Fitting a minibinder to a DUF1801 domain-containing protein

The binder covers a largely helical surface on a DUF1801 domain-containing protein from Burkholderiales. Proline, valine, methionine and isoleucine side chains form a nonpolar patch there, bordered by charged residues and by loops that offer backbone groups for hydrogen bonding.

Target sequence: MPATYAAIKRAVIDVVDDFASKDDVVDNYKPSGGKLYDAKTKLITLYINDPVLAMMPIRFNKALRKVAGSGWKNVGSLDLMKKKTIGDLIKLACSAAKVTVSAGEPT

Starting binder, 68 residues: DREEDRENLRNFLAAMEEVVKSGPYRKLKDRKRYARLFRRATRDYRAAIRLSPKELRRIRRLLRLLAR

Predicted starting complex, target first:
């Protein structure tokens, strides 16, 4: 059963939240208007830069493998580094899971 | 599989050395966050691969520098 875009997006956002700066993000991100993380969210606003992205592979792969199943292709530090938005990470995950991103969905 | 994780470890440690050297963390709070994430990532890698004594010494040194 192939993974869905929605399931991959949810898993990526959960990993991002796990690595985000809780103290600083709470002060700067607190959803006073109800806004949640989305594909347009810049990783740097969550204090996720290249060093943090380089820490991510084991947990990223573990979380995405649960959603994508045995067809998941592990991503590496170099695949994750230099990504700028949550959408960039979703795109990477969709590629690794062999899930097509529809033209109308965020990147 | 294990070779992918070892390459990821090398890149992770190089990135953390850059953090320590260039000082993008200026606040004590940022240093605590990097140290917490670094310790967690180290545990993740230790569960995935066997770390050499040289790798462990490098990790311990970086942790000491981050904890200051």
């Amino acid at each position: 059963m192939p993974a869905t875009y929605a399931a991959i997006k949810r898993a990526v956002i959960d990993v991002v939240d796990d690595f985000a700066s809780k103290d600083d993000v709470v002060d700067n991100y607190k959803p006073s208007g109800g806004k949640l993380y989305d594909a347009k969210t810049k990783l740097i606003t969550l204090y996720i830069n290249d060093p943090v992205l380089a820490m991510m592979p084991i947990r990223f792969n573990k979380a995405l493998r649960k959603v994508a199943g045995s067809g998941w292709k592990n991503v590496g530090s170099l695949d994750l580094m230099k990504k700028k938005t949550i959408g960039d990470l979703i795109k990477l995950a969709c590629s690794a899971a062999k899930v097509t991103v529809s033209a109308g969905e965020p990147t | 599989d294990r070779e992918e994780d070892r390459e990821n470890l090398r890149n992770f440690l190089a990135a953390m050395e850059e953090v320590v050297k260039s000082g993008p963390y200026r606040k004590l709070k940022d240093r605590k966050r990097y140290a917490r994430l670094f310790r967690r990532a180290t545990r993740d890698y230790r569960a995935a691969i066997r770390l050499s004594p040289k790798e462990l010494r490098r990790i311990r040194r970086l942790l000491r520098l981050l904890a200051r």

Every structure and effect on binding described here comes from a predictive model's assessment of the interface, and none is measured.

The binder meets this surface mainly through its first and third helices. Its Phe12, Met16, Leu37 and Ala41 gather around target Met55, while its Asn8, Arg33, Arg40 and Asp44 reach the polar border. All mutations are in the binder, and each trial modifies the running best, initially the starting design.

Trial 1. With p.Asp5Asn and p.Asp44Glu, the design is about level with the running best in silico, and neither mutation is kept. On the third helix, Glu44 retains the aspartate's salt bridge to target Arg59 and its packing against target Ile58, suggesting room for a longer acid. Asn5, on the first helix, only grazes target Ile58, and binder Ala41 loses contact with target Met55.

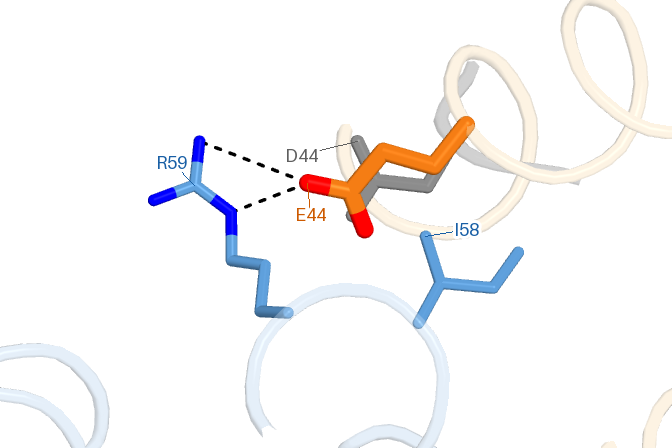
The p.Asp44Glu site, with the old side chain in gray, the new one in orange, and target Ile58 and Arg59 in blue. Each close-up shows one of several predicted models, with close polar atoms joined by dashes; the text counts only contacts that most of the models share.

Trial 2. The pair p.Asn8Lys and p.Arg33Leu is disfavored by the calculation. On the first helix, Asn8 hydrogen-bonds to the backbone of target Ser77, whereas lysine lies along target Asn74 to Gly76 without that bond. On the third, Arg33 bonds to the backbones of target Phe19 and Tyr47, which a leucine side chain cannot do. The binder shifts, plausibly because two polar anchors disappear together.

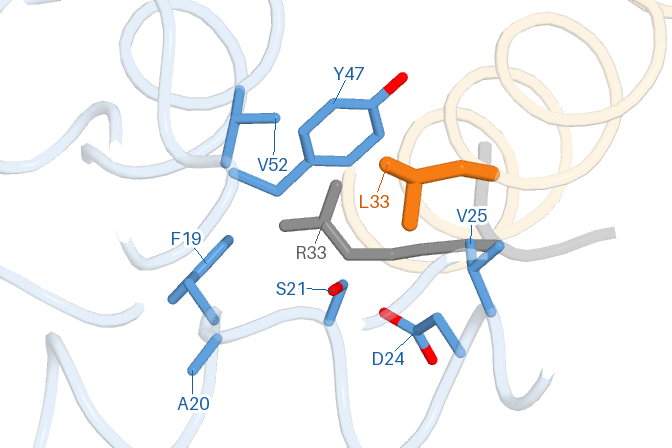
The p.Arg33Leu mutation near target Phe19, Ser21 and Tyr47.

Trial 3. Combining p.Lys29Asn and p.Arg40Asn makes little difference to the calculation, so the running best stands. Loop residue 29 trades contact with target Asp24 for a faint touch on target Asp23. On the third helix, Asn40 gives up the arginine's salt bridge to target Asp18, but also removes a positive charge beside target Arg59. Lost attraction and relieved repulsion may roughly cancel.

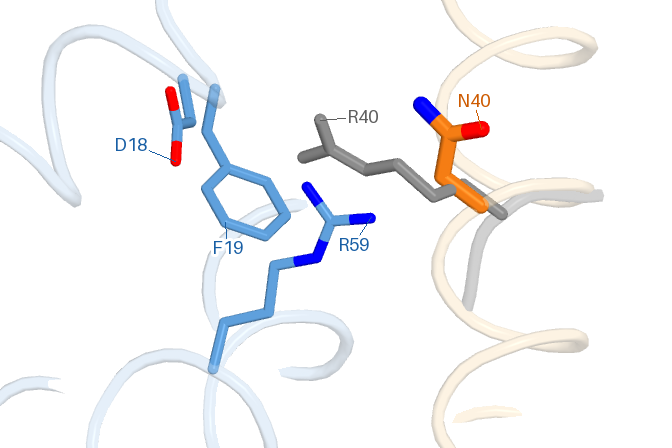
The p.Arg40Asn mutation with target Asp18, Phe19 and Arg59.

Trial 4. After p.Leu37Val and p.Tyr45Met, both on the third helix, the modelled interface deteriorates. Leu37 spans target Val52 and Met55, while the shorter valine meets target Val52 and Ser21. Residue 45 moves from target Ile58 to Met55. The binder settles differently and its Arg33 loses both backbone hydrogen bonds, suggesting that altered nonpolar packing can disturb polar contacts elsewhere.

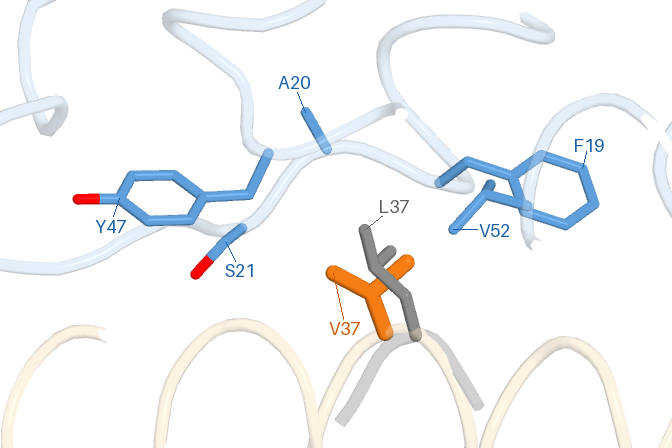
The p.Leu37Val mutation near target Ser21 and Val52, with the old binder superimposed on the new pose.

Trial 5. A design carrying p.Glu7Lys and p.Ala41Gln underperforms in silico. Glu7, on the first helix, only brushes target Leu78, and lysine finds no lasting partner. Gln41 keeps the alanine's contact with target Met55 and adds a hydrogen bond to its backbone. Burying a larger, polar group may cost more than that bond returns, although the charge reversal could also contribute.

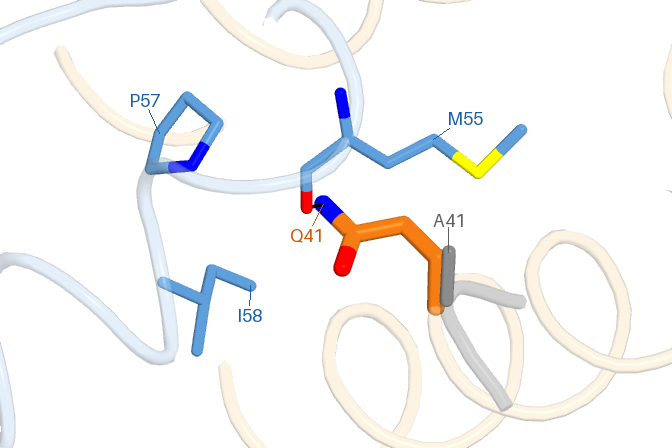
The p.Ala41Gln mutation beside target Met55, Pro57 and Ile58.

Trial 6. Next come p.Phe12Tyr and p.Arg40Gln, which the calculation disfavors. Tyr12 stays against target Met55 and also reaches target Ala54. Gln40 replaces the salt bridge to target Asp18 with a hydrogen bond to target Arg59. Since trial 3 tolerates losing that bridge, a hydroxyl placed on the nonpolar patch is a reasonable suspect, though it is not tested alone.

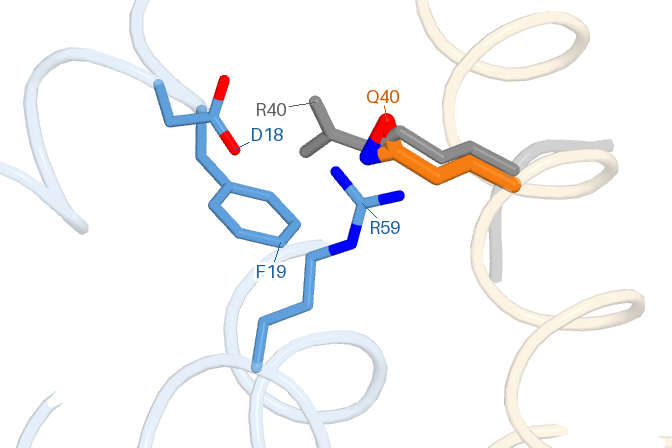
The p.Arg40Gln mutation alongside target Asp18, Phe19 and Arg59.

Trial 7. With p.Tyr34Ala and p.Asp44Met, the modelled interface deteriorates sharply. In the running best, Tyr34 on the third helix hydrogen-bonds to target Asn49, and Asp44 pairs with target Arg59. Neither new side chain can supply the same interaction, which may explain the result. The model cannot place this binder reliably, so its new contacts are unknown.

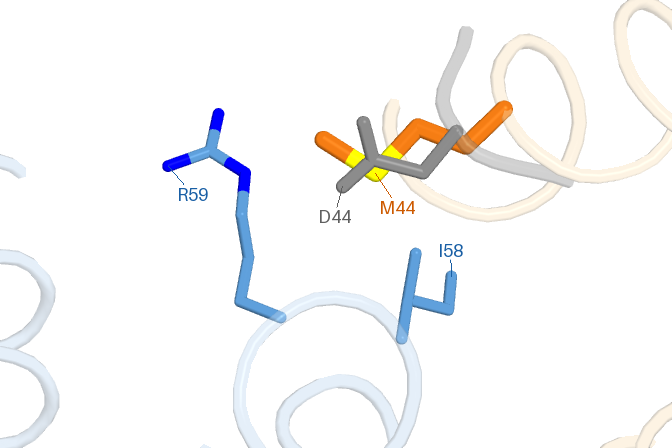
The p.Asp44Met mutation with target Ile58 and Arg59.

Trial 8. Together, p.Arg40Lys and p.Ala41Tyr are strongly disfavored by the calculation. Lys40 preserves the salt bridge to target Asp18. Where alanine touches only target Met55, Tyr41 also reaches target Phe19 and Arg59 and hydrogen-bonds to target Asp18, while binder Leu37 loses target Val52. Read alongside trial 5, this suggests that a large residue at 41 crowds the interface despite its added contacts.

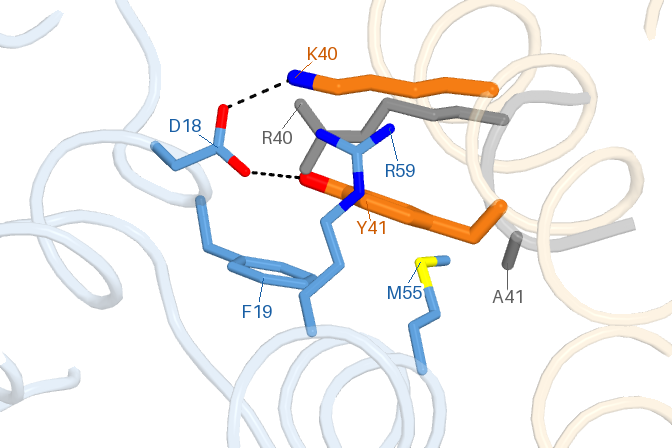
The p.Arg40Lys and p.Ala41Tyr mutations among target Asp18, Phe19, Met55 and Arg59.

Trial 9. The combination of p.Tyr34Gln and p.Arg40Gly underperforms the running best in silico. Gln34 loses the tyrosine's hydrogen bond to target Asn49 and merely skims target Met55, while Gly40 has no stable partner. The missing bond may matter, as may glycine's tendency to destabilize a helix.

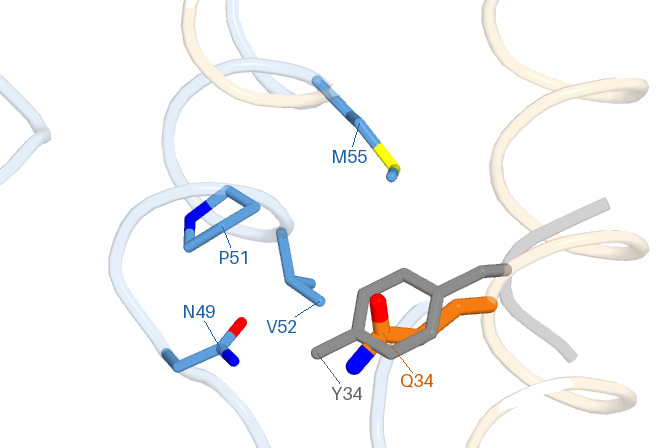
The p.Tyr34Gln mutation near target Asn49, Pro51 and Met55.

Trial 10. When p.Lys29Glu joins p.Arg40His, the modelled interface deteriorates. Glu29 loses the lysine's contact with target Asp24, and His40 hydrogen-bonds to target Arg59 instead of pairing with target Asp18. Both positions accept asparagine in trial 3, so the cost probably lies in the incoming residues, perhaps an acid near the target's aspartates or an awkwardly fitting histidine ring.

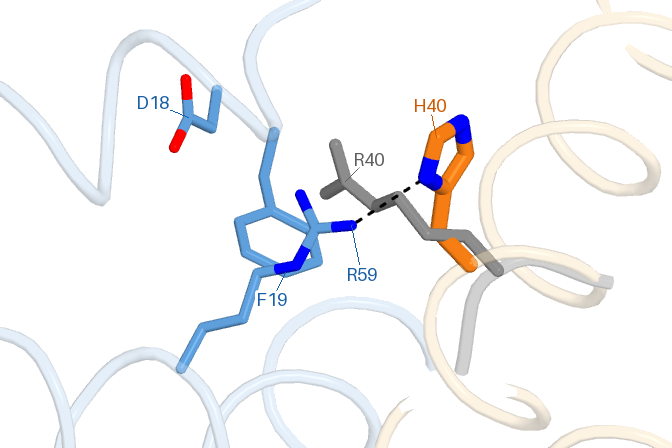
The p.Arg40His mutation beside target Asp18, Phe19 and Arg59.

Trial 11. Introducing p.Arg33His and p.Asp44Ala gives a design that the calculation disfavors. His33 keeps the hydrogen bond to the backbone of target Tyr47 but lacks the longer arginine's bond to target Phe19. Ala44 still touches target Ile58 but cannot form a salt bridge with target Arg59. New hydrogen bonds from binder Glu4 and Arg40 apparently do not compensate.

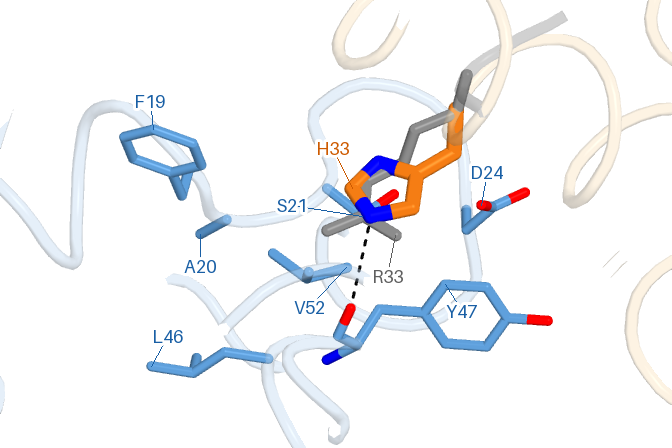
The p.Arg33His mutation with target Phe19, Ser21 and Tyr47.

Trial 12. With p.Glu4Leu and p.Tyr45Phe, the design outperforms the running best in silico, and both mutations are carried forward. Early in the first helix, Glu4 hardly reaches target Asn74, whereas leucine rests against target Asn74 and Gly76. Phe45 keeps an aromatic ring on target Ile58 while shedding the hydroxyl. Either better coverage of the loop or a less polar partner for the isoleucine could account for the gain.

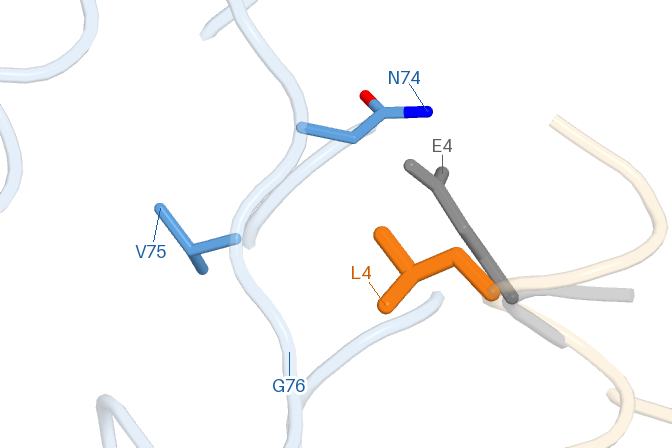
The p.Glu4Leu mutation beside target Asn74, Val75 and Gly76.

Trial 13. Adding p.Asp44Tyr and p.Ala48Trp makes the modelled interface deteriorate greatly. At the end of the third helix, Ala48 only grazes target Ile58, while tryptophan extends across target Ile58, Lys62 and Arg65. Tyr44 hydrogen-bonds to target Asp18 but forfeits the salt bridge to target Arg59. Losing the acid again accompanies a setback, though the bulk of two new aromatic groups may also be responsible.

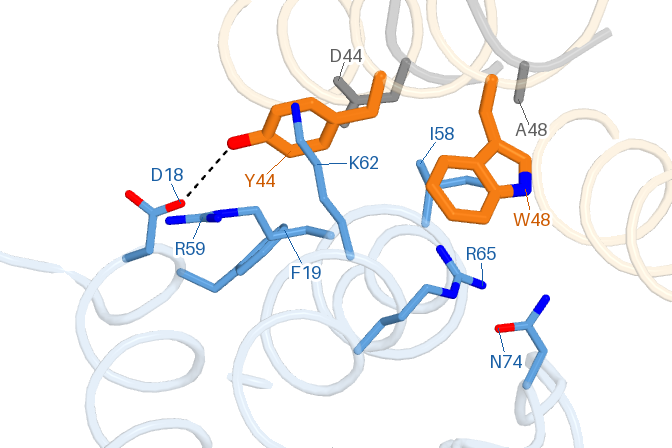
The p.Asp44Tyr and p.Ala48Trp mutations with target Asp18, Ile58, Arg59, Lys62 and Arg65.

Trial 14. The variant with p.Met16Arg and p.Ile49Leu underperforms by a wide margin in silico. Met16 lies against target Met55, but arginine makes no persistent target contact. Neither isoleucine nor leucine at loop position 49 engages the target. A likely explanation is that Arg16 brings a charge into a nonpolar cluster, possibly disturbing the binder's own packing too.

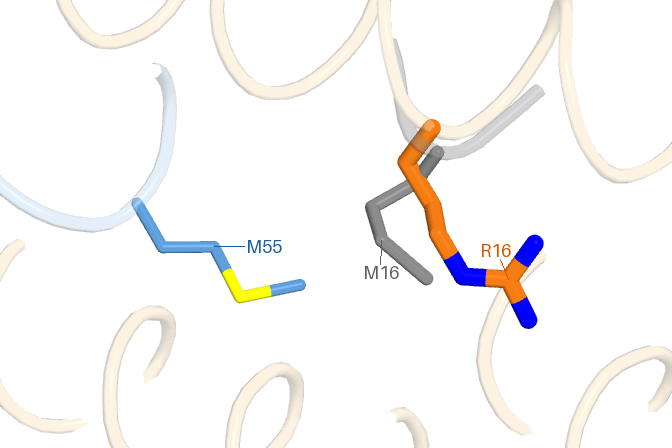
The p.Met16Arg mutation and target Met55.

Trial 15. Pairing p.Phe12Tyr with p.Leu37Tyr is heavily disfavored by the calculation. Residue 12 stays on target Met55, but Tyr37 leaves that methionine and hydrogen-bonds to the backbone of target Phe19. Binder Arg33 loses its own bond there, so the new interaction seems merely to displace an existing one. The hydroxyl on Tyr12 may add to the cost.

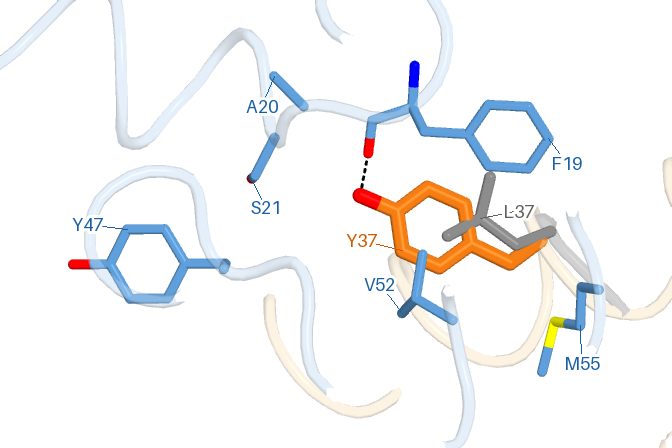
The p.Leu37Tyr mutation among target Phe19, Val52 and Met55.

Trial 16. Under p.Phe12Arg and p.Ala15Val, both on the first helix, the modelled interface deteriorates. Val15 extends the alanine's contact with target Pro51 to target Ala54 and Met81. Arg12 still touches target Met55, where binder Phe38 gains contact and binder Leu37 loses it. Replacing an aromatic ring with a charged group on this patch may outweigh any benefit from valine.

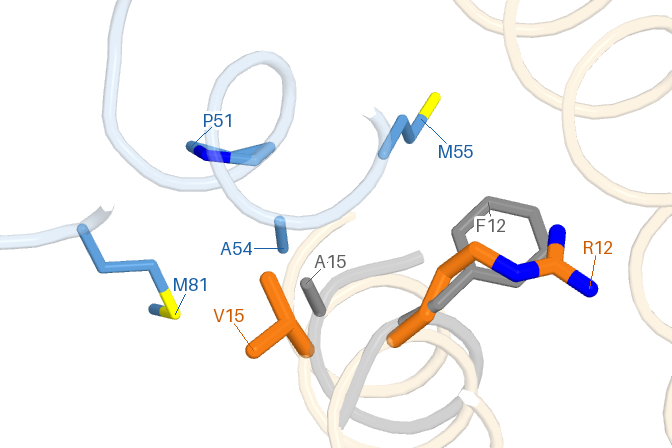
The p.Ala15Val and p.Phe12Arg mutations with target Pro51, Ala54, Met55 and Met81.

Trial 17. A design bearing p.Asn8Phe and p.Arg40Thr greatly underperforms in silico. Like lysine in trial 2, Phe8 lies along target Asn74 to Gly76, giving up packing on target Pro57 and hydrogen bonding to target Ser77. Thr40 loses the bonds to target Asp18, and binder Ala41 and Asp44 lose packing too. The parallel suggests that the small amide at position 8 matters, although threonine's modest helix preference could contribute.

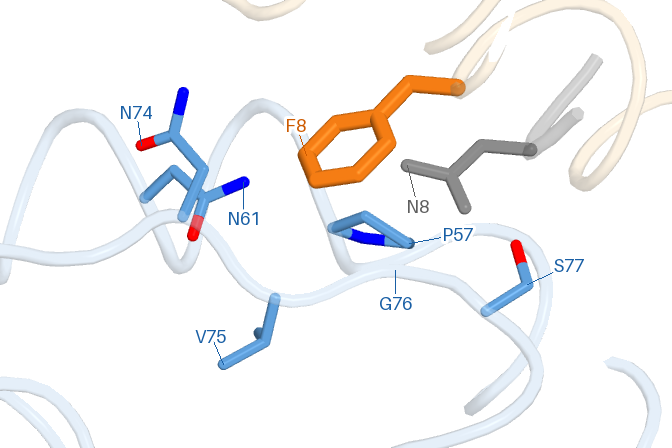
The p.Asn8Phe mutation near target Pro57 and the stretch from Asn74 to Ser77.

Trial 18. The mutations p.Ala15Met and p.Ile49Tyr are favored by the calculation, and both are kept. Where alanine meets only target Pro51, the long, flexible Met15 also covers target Asp50 and Ala54. Tyr49 reaches target Ile58 from a previously unengaged loop position. Both extend packing over the nonpolar patch, so either may drive the gain. It comes even though binder Met16 loses target Met55 and binder Leu37 loses target Val52.

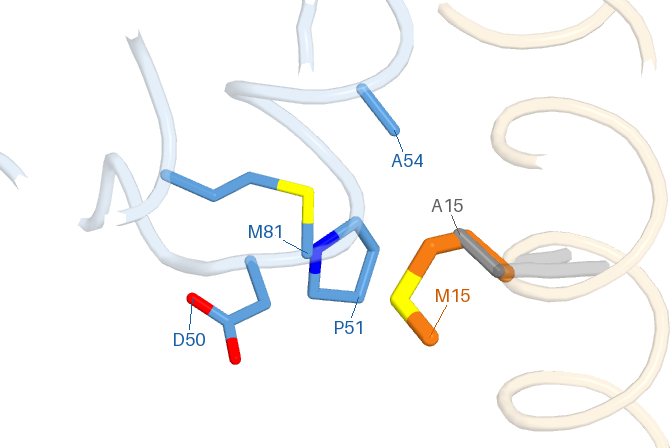
The p.Ala15Met mutation beside target Asp50, Pro51, Ala54 and Met81.

The overall best is the design from trial 18, carrying p.Glu4Leu, p.Ala15Met, p.Tyr45Phe and p.Ile49Tyr. It far outperforms the starting design in silico, and its interface is predicted with confidence.

Final sequence: DRELDRENLRNFLAMMEEVVKSGPYRKLKDRKRYARLFRRATRDFRAAYRLSPKELRRIRRLLRLLAR

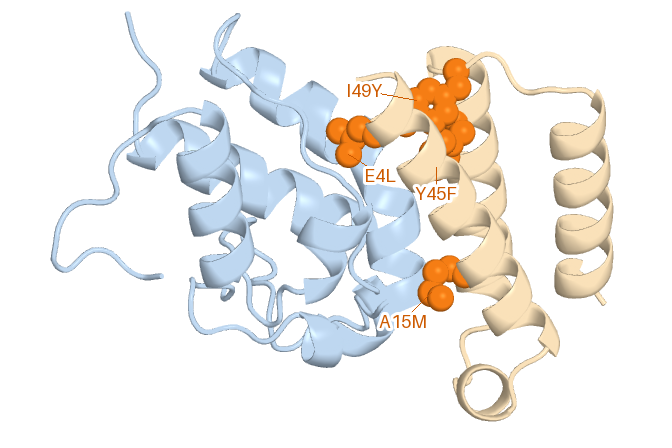
The whole final complex, with the target in pale blue, the binder in pale orange, and side chains that differ from the start as orange spheres.

The predictions favor a binder that covers the target's nonpolar patch with well-fitted, largely hydrophobic side chains. Binder Phe12, Leu37, Phe38 and a small Ala41 surround target Met55. Binder Met15, Val19 and Tyr25 cover target Pro51, while binder Phe45, Ala48 and Tyr49 meet target Ile58. Binder Leu4 extends the packing to the target loop from Asn74 to Gly76.

Around that patch, the favored designs keep specific polar partners: an amide at binder position 8 for target Ser77, arginine at 33 for the backbones of target Phe19 and Tyr47, tyrosine at 34 for target Asn49, and an acid at 44 for target Arg59. The salt bridge from binder Arg40 appears more dispensable.

Because the mutations come in pairs, each preference for a single position is an inference. Taken together, the predictions argue against a charge at binder positions 12 or 16, a hydroxyl at 12, valine or tyrosine at 37, bulk at 41, and trading the polar anchors for additional contact.